# Supplementary Note: Sequential Substitutions in a Nanobody Directed at a DUF2007 Domain-Containing Protein

The target is a DUF2007 domain-containing protein from *Mariprofundus*.

Target sequence: MIELIRITDPVTLQITCDALAENNIFFQVENAGMNALLPVPDLMSARLLVGADDEVIARQIISDLEL

Starting nanobody sequence: QVQLVESGGGLVQAGDSLRLSCAASGRDSRLKVDGWFRQALGKEREFVAVIIRKTGSTYYTDSVKGRFTISRDNAKNTVYLQMNSLKPEDTAVYYCARAASLGIAFSGEPTDLSYWGQGTQVTVSS

Backbone model:
């Protein structure tokens, strides 16, 4: 699994996950609960992970979201 | 400058439908997303629906999935929210927004890259 993007905003995270799921891309979210607990932006980020074989298509899906 | 004007709100019964409209007075090519947000009395503003202009893709908060539909008529510079099977918990002031990105829209802060309407009240009685 590779890190695709880090997202701090819970709504943006939900939308990004929905977009990947709609395209049948398997993903994992790490540190999703930390966003509310820490005042440091990098430590508040959820890590969105995908398989290496899906990286190119997953990055295109993200590019189309206008984050 | 773009000005957004919502219309179509009102008082309805549970189970009814309403269609909200958001007309814009101008165009700004930096704006890439359109959205609807709502704020119930005593609560923070929450995301309802967004549409990505480039792809036409739509995303919804979980509580409205399957009941609400966002759409855009680019020729009329207008964004719609079709609200079906309305529930009392849908009661809120509904705001339309346009922004350069999802991140900007969801920040909720007015910037030169986001525009917000003044809001329209939707009240759903049981």
């Amino acid at each position: 699994m590779i890190e695709l993007i880090r997202i701090t905003d819970p709504v943006t995270l939900q939308i990004t996950c929905d977009a990947l799921a709609e395209n049948n891309i398997f993903f994992q979210v790490e540190n999703a609960g930390m966003n509310a607990l820490l005042p440091v932006p990098d430590l508040m980020s959820a890590r969105l992970l995908v398989g290496a074989d899906d990286e190119v298509i997953a990055r295109q899906i993200i590019s189309d979201l206008e984050l | 400058q773009v000005q957004l004007v919502e219309s179509g709100g009102g008082l309805v019964q549970a189970g009814d439908s309403l269609r909200l409209s958001c007309a814009a007075s101008g165009r700004d090519s930096r704006l890439k997303v359109d959205g609807w947000f709502r704020q119930a009395l005593g609560k923070e503003r929450e995301f309802v629906a967004v549409i990505i202009r480039k792809t036409g893709s739509t995303y919804y908060t979980d509580s409205v999935k399957g009941r609400f539909t966002i759409s855009r008529d680019n020729a009329k510079n207008t964004v719609y929210l079709q609200m079906n099977s309305l529930k009392p918990e849908d009661t809120a002031v509904y705001y339309c927004a346009r922004a350069a990105s999802l991140g900007i829209a969801f920040s909720g802060e007015p910037t030169d890259l986001s525009y917000w309407g003044q809001g329209t009240q939707v009240t759903v009685s049981s």

Both the structures and the effects on binding described here are computed estimates, and no experiment has yet tested them.

## 1. Tyrosine 59 to leucine, serine 101 to methionine

Once tyrosine 59 to leucine and serine 101 to methionine are introduced, the interaction between this binder and the target is predicted to weaken greatly, so the parent sequence stands. Numbering runs sequentially along each chain. In the parent, binder Tyr59, in CDR2, lies against target Ile15, Asp18, Ala19 and Leu65, while the side chain of binder Ser101, in CDR3, hydrogen-bonds to the backbone of target Leu67. The variant has no reliable modeled pose. Leucine lacks the aromatic ring and methionine the hydroxyl, which may matter, but the two effects cannot be separated.

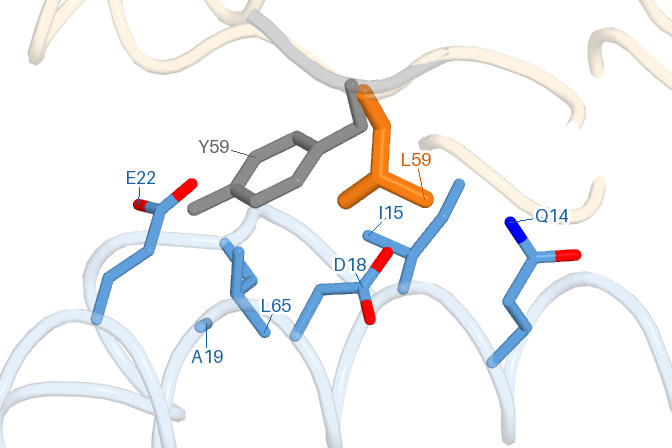
Binder tyrosine 59 (gray) to leucine (orange), laid onto the earlier pose, near target Ile15, Asp18, Ala19 and Leu65 (blue). Here and below, any dashes link polar atoms that lie close in one sampled model; the text counts only contacts that most of the models share.

## 2. Leucine 102 to asparagine, phenylalanine 106 to leucine

For this binder, leucine 102 to asparagine with phenylalanine 106 to leucine is predicted to hinder binding severely, and the parent sequence is kept. Both positions are in CDR3. Parent Leu102 contacts target Ile15, Leu65 and Leu67 and pairs backbone to backbone with target Glu66; parent Phe106 covers target Val11, Thr12 and Ile15. No dependable pose remains for the variant. A polar asparagine probably suits the greasy surroundings of position 102 poorly, though the share owed to position 106 is unknown.

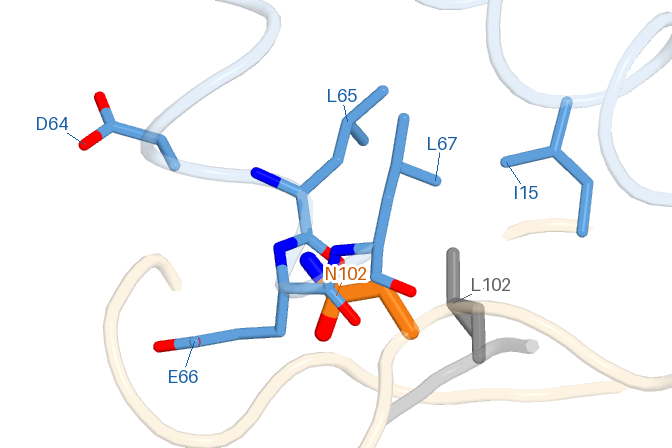
Binder leucine 102 to asparagine, laid onto the earlier pose, near target Ile15, Leu65, Glu66 and Leu67.

## 3. Lysine 32 to tyrosine, tyrosine 59 to alanine

Status of lysine 32 to tyrosine with tyrosine 59 to alanine: predicted affinity is much diminished versus the parent sequence, which is retained. Binder Lys32, in CDR1, rests on target Glu66, an oppositely charged partner; Tyr59 again spans target Ile15, Asp18, Ala19 and Leu65. The variant's placement cannot be modeled with confidence. Alanine is far smaller than tyrosine and likely leaves much of that surface uncovered, but the loss of Lys32's charge may also contribute.

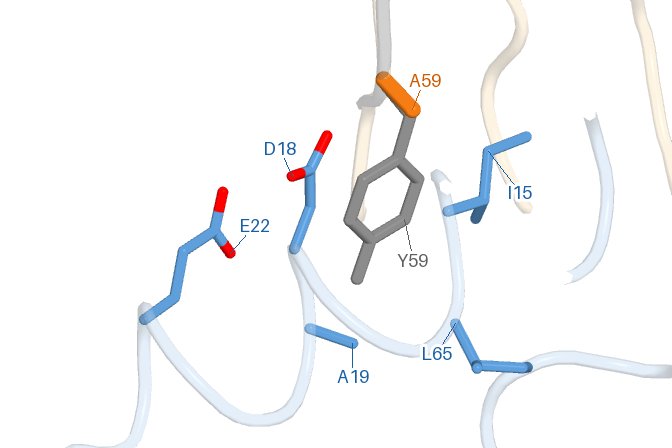
Binder tyrosine 59 to alanine, laid onto the earlier pose, near target Ile15, Asp18, Ala19 and Leu65.

## 4. Serine 101 to arginine, phenylalanine 106 to methionine

Once serine 101 to arginine and phenylalanine 106 to methionine are introduced, the interaction between this binder and the target is predicted to strengthen, and both substitutions enter the parent sequence. Arg101 exchanges serine's hydrogen bond for packing against target Leu67. Met106 keeps its contact with target Val11 and Ile15 but gives up Thr12. The longer side chain at 101 may offer more surface to Leu67, whereas methionine remains hydrophobic, as its neighbors are. Which substitution matters more is not resolved.

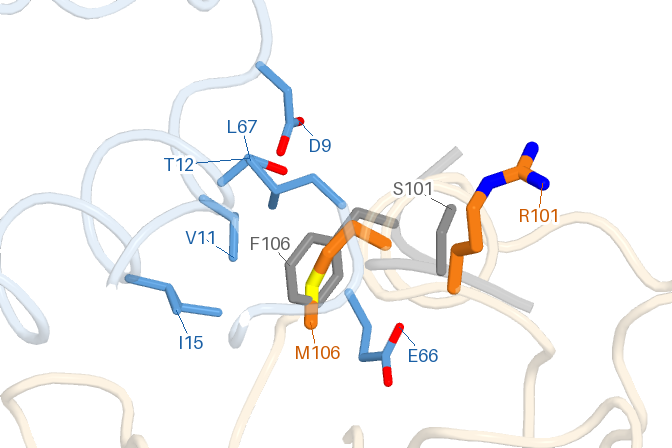
Binder serine 101 to arginine and phenylalanine 106 to methionine, near target Val11, Thr12, Ile15 and Leu67.

## 5. Tyrosine 59 to tryptophan, glycine 103 to asparagine

For this binder, tyrosine 59 to tryptophan with glycine 103 to asparagine is predicted to help binding, and the pair is carried forward. Trp59 keeps every target contact of Tyr59 (Ile15, Asp18, Ala19 and Leu65) and adds Glu22, plausibly because its aromatic surface is larger. In CDR3, Asn103 makes only slight contact with target Thr12 and Leu67. Elsewhere, binder Lys54 gains hydrogen bonds to target Ser63, while binder Lys65 loses its salt bridge with target Asp18. The pair is judged only as a whole.

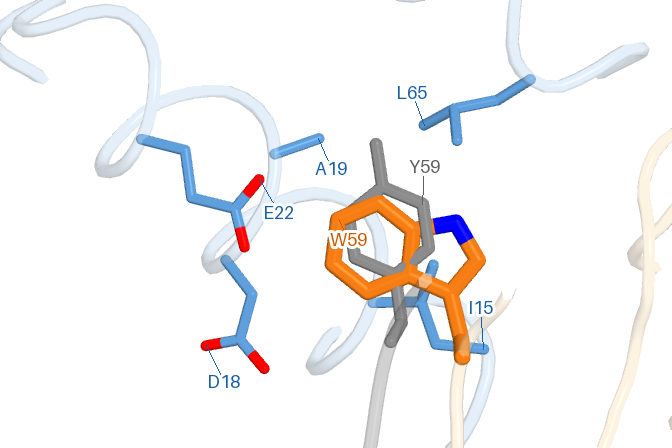
Binder tyrosine 59 to tryptophan, near target Ile15, Asp18, Ala19, Glu22 and Leu65.

## 6. Lysine 54 to proline, threonine 55 to serine

Status of lysine 54 to proline with threonine 55 to serine: predicted affinity is much diminished versus the parent sequence, which is unchanged. Both residues sit in CDR2. Parent Lys54 forms a salt bridge with target Asp64 and hydrogen-bonds to target Ser63; parent Thr55 also lies against Asp64. The variant yields no trustworthy pose. Proline carries no charge to answer Asp64, a likely part of the problem, although the milder change at 55 is not tested alone.

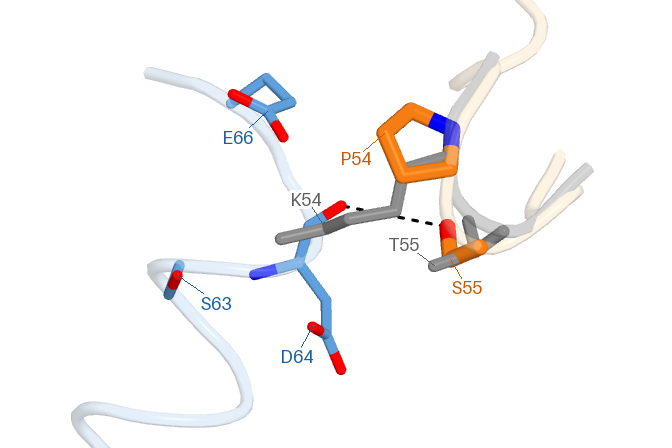
Binder lysine 54 to proline and threonine 55 to serine, near target Ser63, Asp64 and Glu66.

## 7. Asparagine 103 to proline, leucine 113 to glutamate

Once asparagine 103 to proline and leucine 113 to glutamate are introduced, the interaction between this binder and the target is predicted to weaken greatly, and neither is kept. Parent Asn103 only grazes target Thr12 and Leu67, and parent Leu113, also in CDR3, has no steady target contact. The model finds no reliable pose. Lost contacts therefore explain little; proline's rigidity may disturb the loop, but the pair leaves this open.

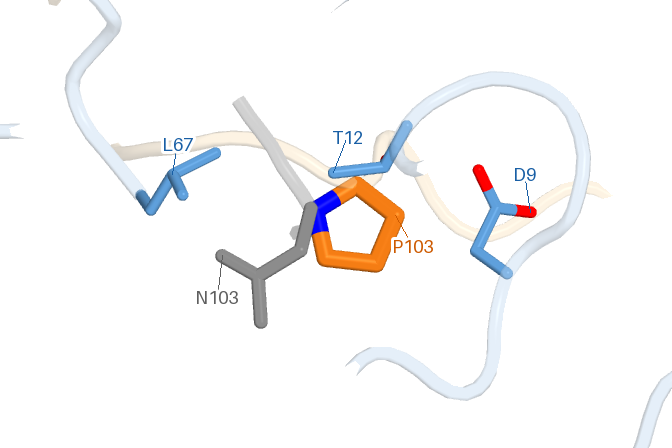
Binder asparagine 103 to proline, near target Asp9, Thr12 and Leu67.

## 8. Asparagine 103 to proline, threonine 111 to serine

For this binder, asparagine 103 to proline with threonine 111 to serine is predicted to hinder binding severely, so the parent sequence stays. This time a pose is available: Pro103 moves onto target Asp9, while position 111, in CDR3, has no steady target contact before or after. Binder Lys54 loses a hydrogen bond to target Ser63, and binder Met106 no longer packs against target Val11. Proline's restricted backbone could account for a shifted loop, though that remains an inference.

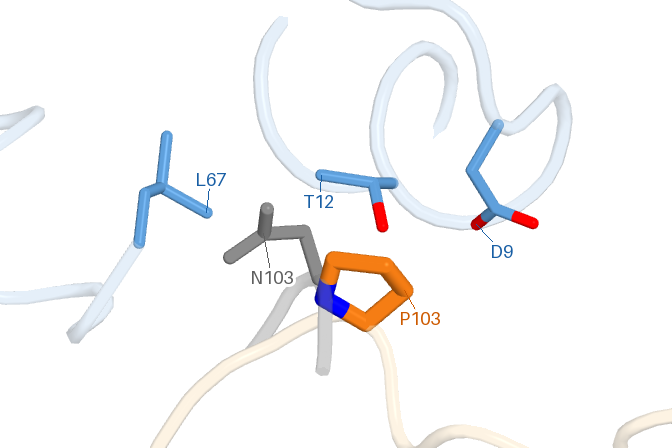
Binder asparagine 103 to proline, near target Asp9, Thr12 and Leu67.

## 9. Leucine 102 to isoleucine, asparagine 103 to threonine

Status of leucine 102 to isoleucine with asparagine 103 to threonine: predicted affinity is much diminished versus the parent sequence, which is retained. Locally the contacts look sound. Ile102 keeps target Ile15, Leu67 and the backbone pairing with Glu66, and adds Thr12; Thr103 packs on target Thr12 and hydrogen-bonds to the backbone of Leu67. Elsewhere, binder Lys54 loses its hydrogen bonds to target Ser63, and framework Phe47 loses target Ile15. These distant losses may contribute, but the contacts do not fully explain so large a drop.

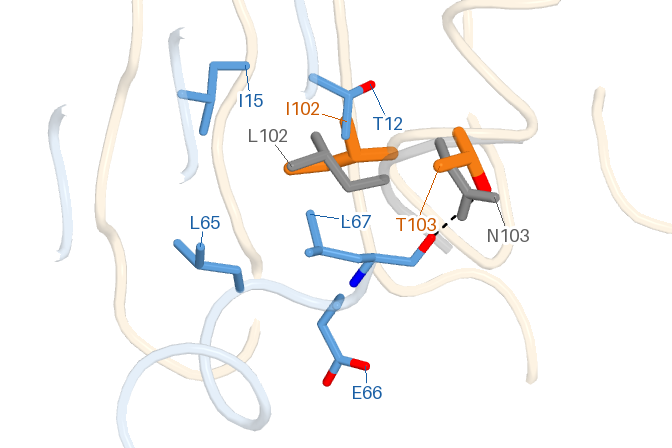
Binder leucine 102 to isoleucine and asparagine 103 to threonine, near target Thr12, Ile15, Glu66 and Leu67.

## 10. Lysine 54 to tyrosine, threonine 55 to histidine

Once lysine 54 to tyrosine and threonine 55 to histidine are introduced, the interaction between this binder and the target is predicted to weaken greatly, and the parent sequence is unaltered. The parent pairs Lys54 with target Asp64 and Ser63, with Thr55 beside Asp64. No confident placement survives in the variant. Tyrosine can pack or hydrogen-bond but cannot supply lysine's positive charge, which probably counts against it here; the contribution of His55 is unknown.

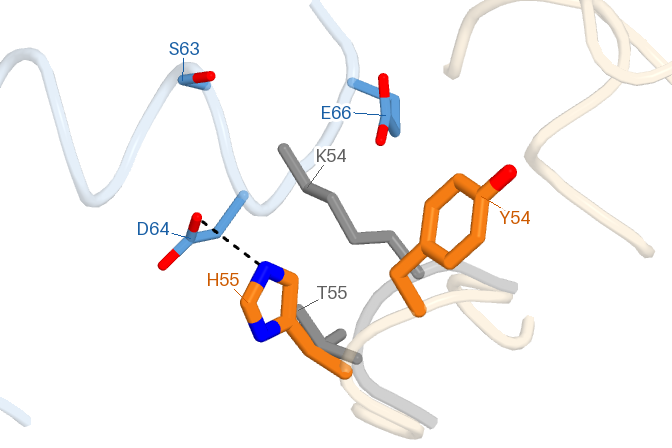
Binder lysine 54 to tyrosine and threonine 55 to histidine, near target Ser63, Asp64 and Glu66.

## 11. Alanine 105 to leucine, leucine 113 to glutamate

For this binder, alanine 105 to leucine with leucine 113 to glutamate is predicted to help binding, and both substitutions join the parent sequence. Neither CDR3 position has a steady target contact before or after. In the new model, binder Lys54 even loses a hydrogen bond to target Ser63, and binder Leu102 no longer packs on target Ile15. The contacts do not explain the gain; an effect within the binder itself is possible.

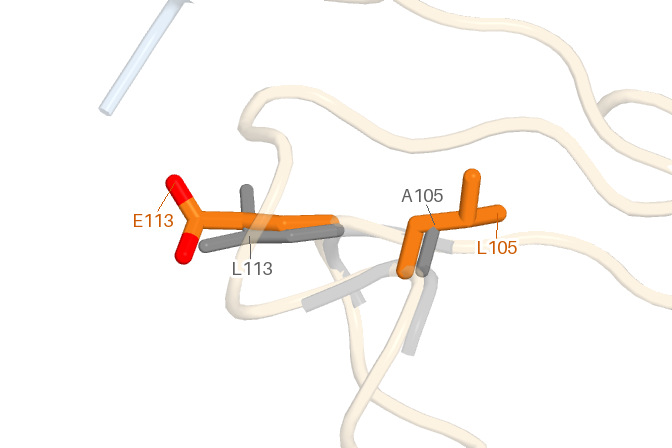
Binder alanine 105 to leucine and leucine 113 to glutamate, with no target residue close enough to be drawn.

## 12. Tryptophan 59 to tyrosine, asparagine 103 to glycine

Status of tryptophan 59 to tyrosine with asparagine 103 to glycine: predicted affinity is diminished versus the parent sequence, which is kept. Tyr59 retains target Ile15, Asp18, Ala19 and Leu65 but loses Glu22. Gly103 only skims target Leu67, where Asn103 packs firmly in the current parent. Binder Arg101 and Leu102 gain packing on target Leu67 and Ile15 respectively, apparently without compensating. Smaller side chains at both positions offer less contact surface, a plausible shared cause.

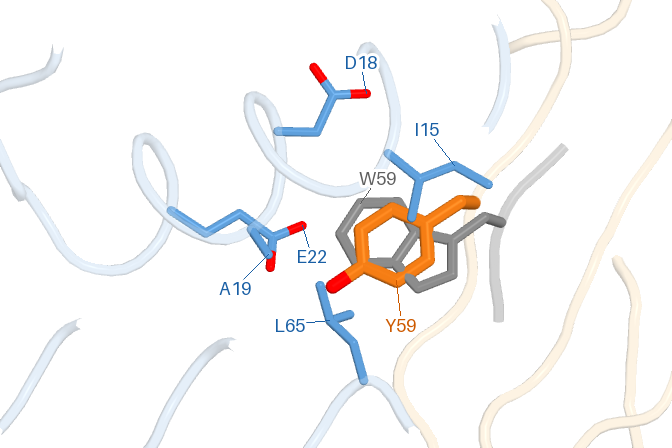
Binder tryptophan 59 to tyrosine, near target Ile15, Asp18, Ala19, Glu22 and Leu65.

## 13. Lysine 54 to histidine, leucine 102 to tryptophan

Once lysine 54 to histidine and leucine 102 to tryptophan are introduced, the interaction between this binder and the target is predicted to weaken greatly, so neither is adopted. Parent Lys54 holds its salt bridge with target Asp64, and parent Leu102 packs on target Leu67 while pairing with the backbone of Glu66. The variant has no reliable pose. Histidine is often uncharged near neutral pH, and tryptophan is much bulkier than leucine; either could be at fault.

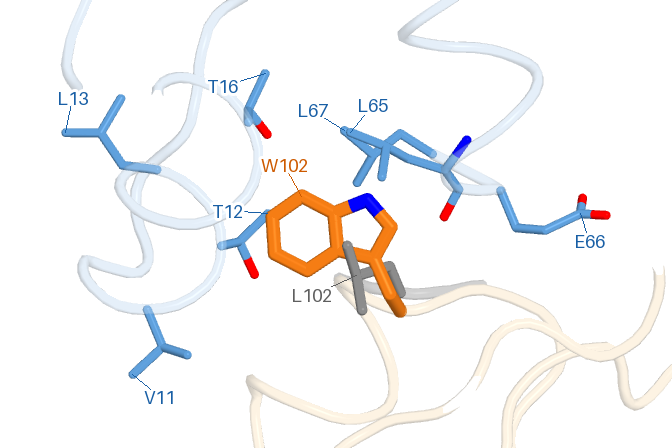
Binder leucine 102 to tryptophan, laid onto the earlier pose, near target Thr12, Leu65, Glu66 and Leu67.

## 14. Isoleucine 52 to glutamine, leucine 102 to glycine

For this binder, isoleucine 52 to glutamine with leucine 102 to glycine is predicted to hinder binding severely, and the parent sequence remains. Ile52, in CDR2, lightly touches target Asp64, Leu65 and Glu66; Leu102 makes the more substantial contact, with target Leu67 and Glu66. The variant cannot be placed confidently. Glycine has no side chain to set against Leu67, which is a likely cost, with any effect of Gln52 unseparated.

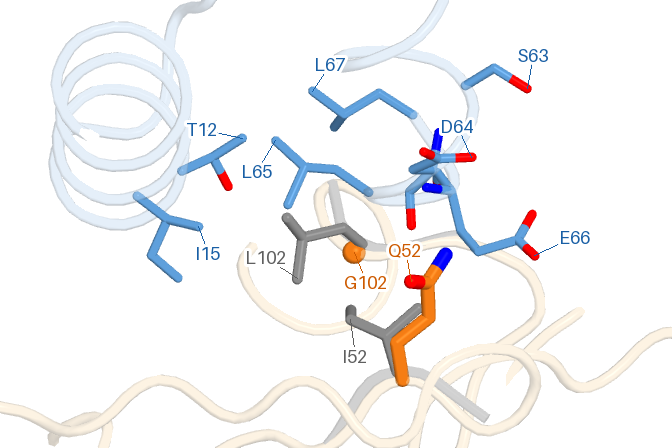
Binder isoleucine 52 to glutamine and leucine 102 to glycine, laid onto the earlier pose, near target Asp64, Leu65, Glu66 and Leu67.

## 15. Leucine 102 to lysine, asparagine 103 to valine

Status of leucine 102 to lysine with asparagine 103 to valine: predicted affinity is much diminished versus the parent sequence, which is retained. In the parent, both side chains pack on target Leu67. The variant has no dependable pose. Lysine brings a charge to a spot where leucine meets a hydrophobic residue, a probable mismatch; Val103 may add to the loss.

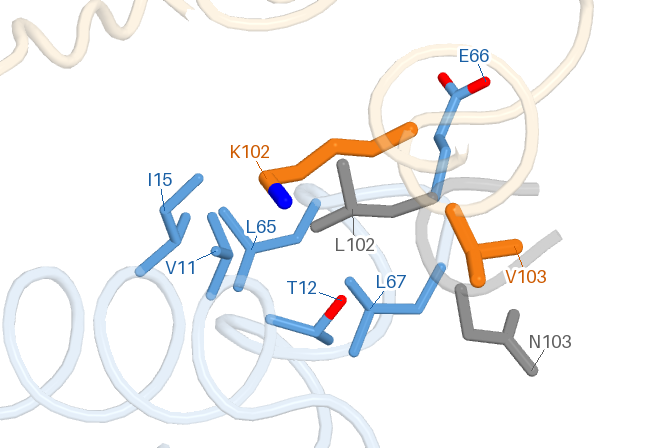
Binder leucine 102 to lysine and asparagine 103 to valine, near target Thr12, Ile15, Glu66 and Leu67.

## 16. Valine 50 to phenylalanine, leucine 102 to tyrosine

Once valine 50 to phenylalanine and leucine 102 to tyrosine are introduced, the interaction between this binder and the target is predicted to weaken greatly, and the parent sequence is unchanged. Val50, in CDR2, lightly touches target Ile15, and Leu102 packs on target Leu67. No reliable pose emerges. Both replacements are much larger than the originals, so crowding is a reasonable but unproven explanation.

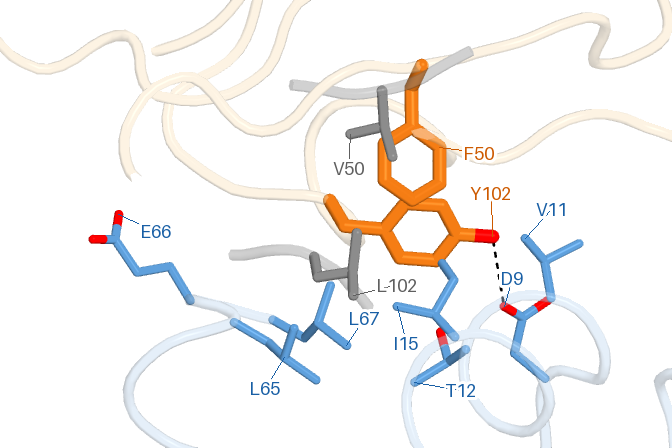
Binder valine 50 to phenylalanine and leucine 102 to tyrosine, near target Val11, Ile15, Glu66 and Leu67.

## 17. Tryptophan 59 to tyrosine, methionine 106 to phenylalanine

For this binder, tryptophan 59 to tyrosine with methionine 106 to phenylalanine is predicted to hinder binding severely, and neither is kept. Tyr59 again loses target Glu22, while Phe106 holds target Val11 and gains Ile15. Binder Lys65 also regains its salt bridge with target Asp18, but Lys54 no longer packs on target Asp64. Reduced aromatic surface at 59 may contribute; the contacts alone do not account for the size of the drop.

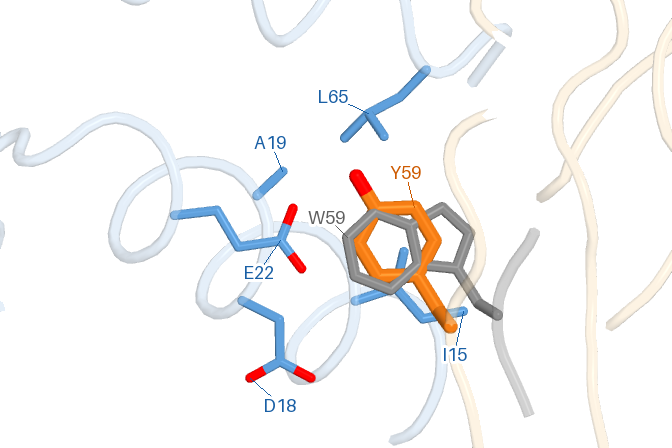
Binder tryptophan 59 to tyrosine, near target Ile15, Asp18, Ala19, Glu22 and Leu65.

## Final design

The best design is the parent sequence established in step 11. Its predicted binding is far better than that of the starting nanobody, and its modeled interface carries moderate confidence.

Final nanobody sequence: QVQLVESGGGLVQAGDSLRLSCAASGRDSRLKVDGWFRQALGKEREFVAVIIRKTGSTWYTDSVKGRFTISRDNAKNTVYLQMNSLKPEDTAVYYCARAARLNILMSGEPTDESYWGQGTQVTVSS

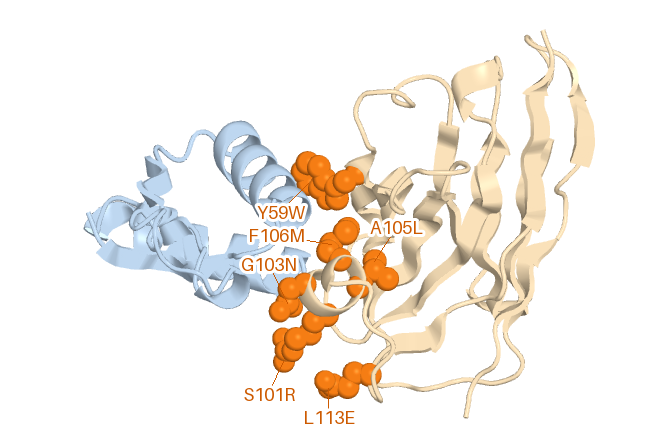
The whole final complex, with the target in pale blue, the binder in pale orange and the side chains that differ from the start as orange spheres.

## What this target wants from a binder

The predictions favor a broad aromatic residue at binder position 59, set against target Ile15, Asp18, Ala19, Glu22 and Leu65. Tryptophan appears in the best design, and every variant with tyrosine restored, leucine or alanine fares worse, always alongside a second substitution.

At position 102 they favor leucine, beside target Leu67 and Glu66. Polar, charged, aromatic, absent and even isoleucine side chains all accompany large predicted losses. At position 54 they favor lysine, whose positive charge faces target Asp64; proline, tyrosine and histidine are best avoided.

Position 103 tolerates asparagine, whereas proline does poorly with either partner tried, and threonine, valine and glycine also appear in weaker variants. Arginine at 101 and methionine at 106 suit target Leu67 and Val11, but they arrive together, so their separate merits stay uncertain. Leucine 105 and glutamate 113 likewise improve the prediction only as a pair, a reminder that residues without steady target contact can still matter.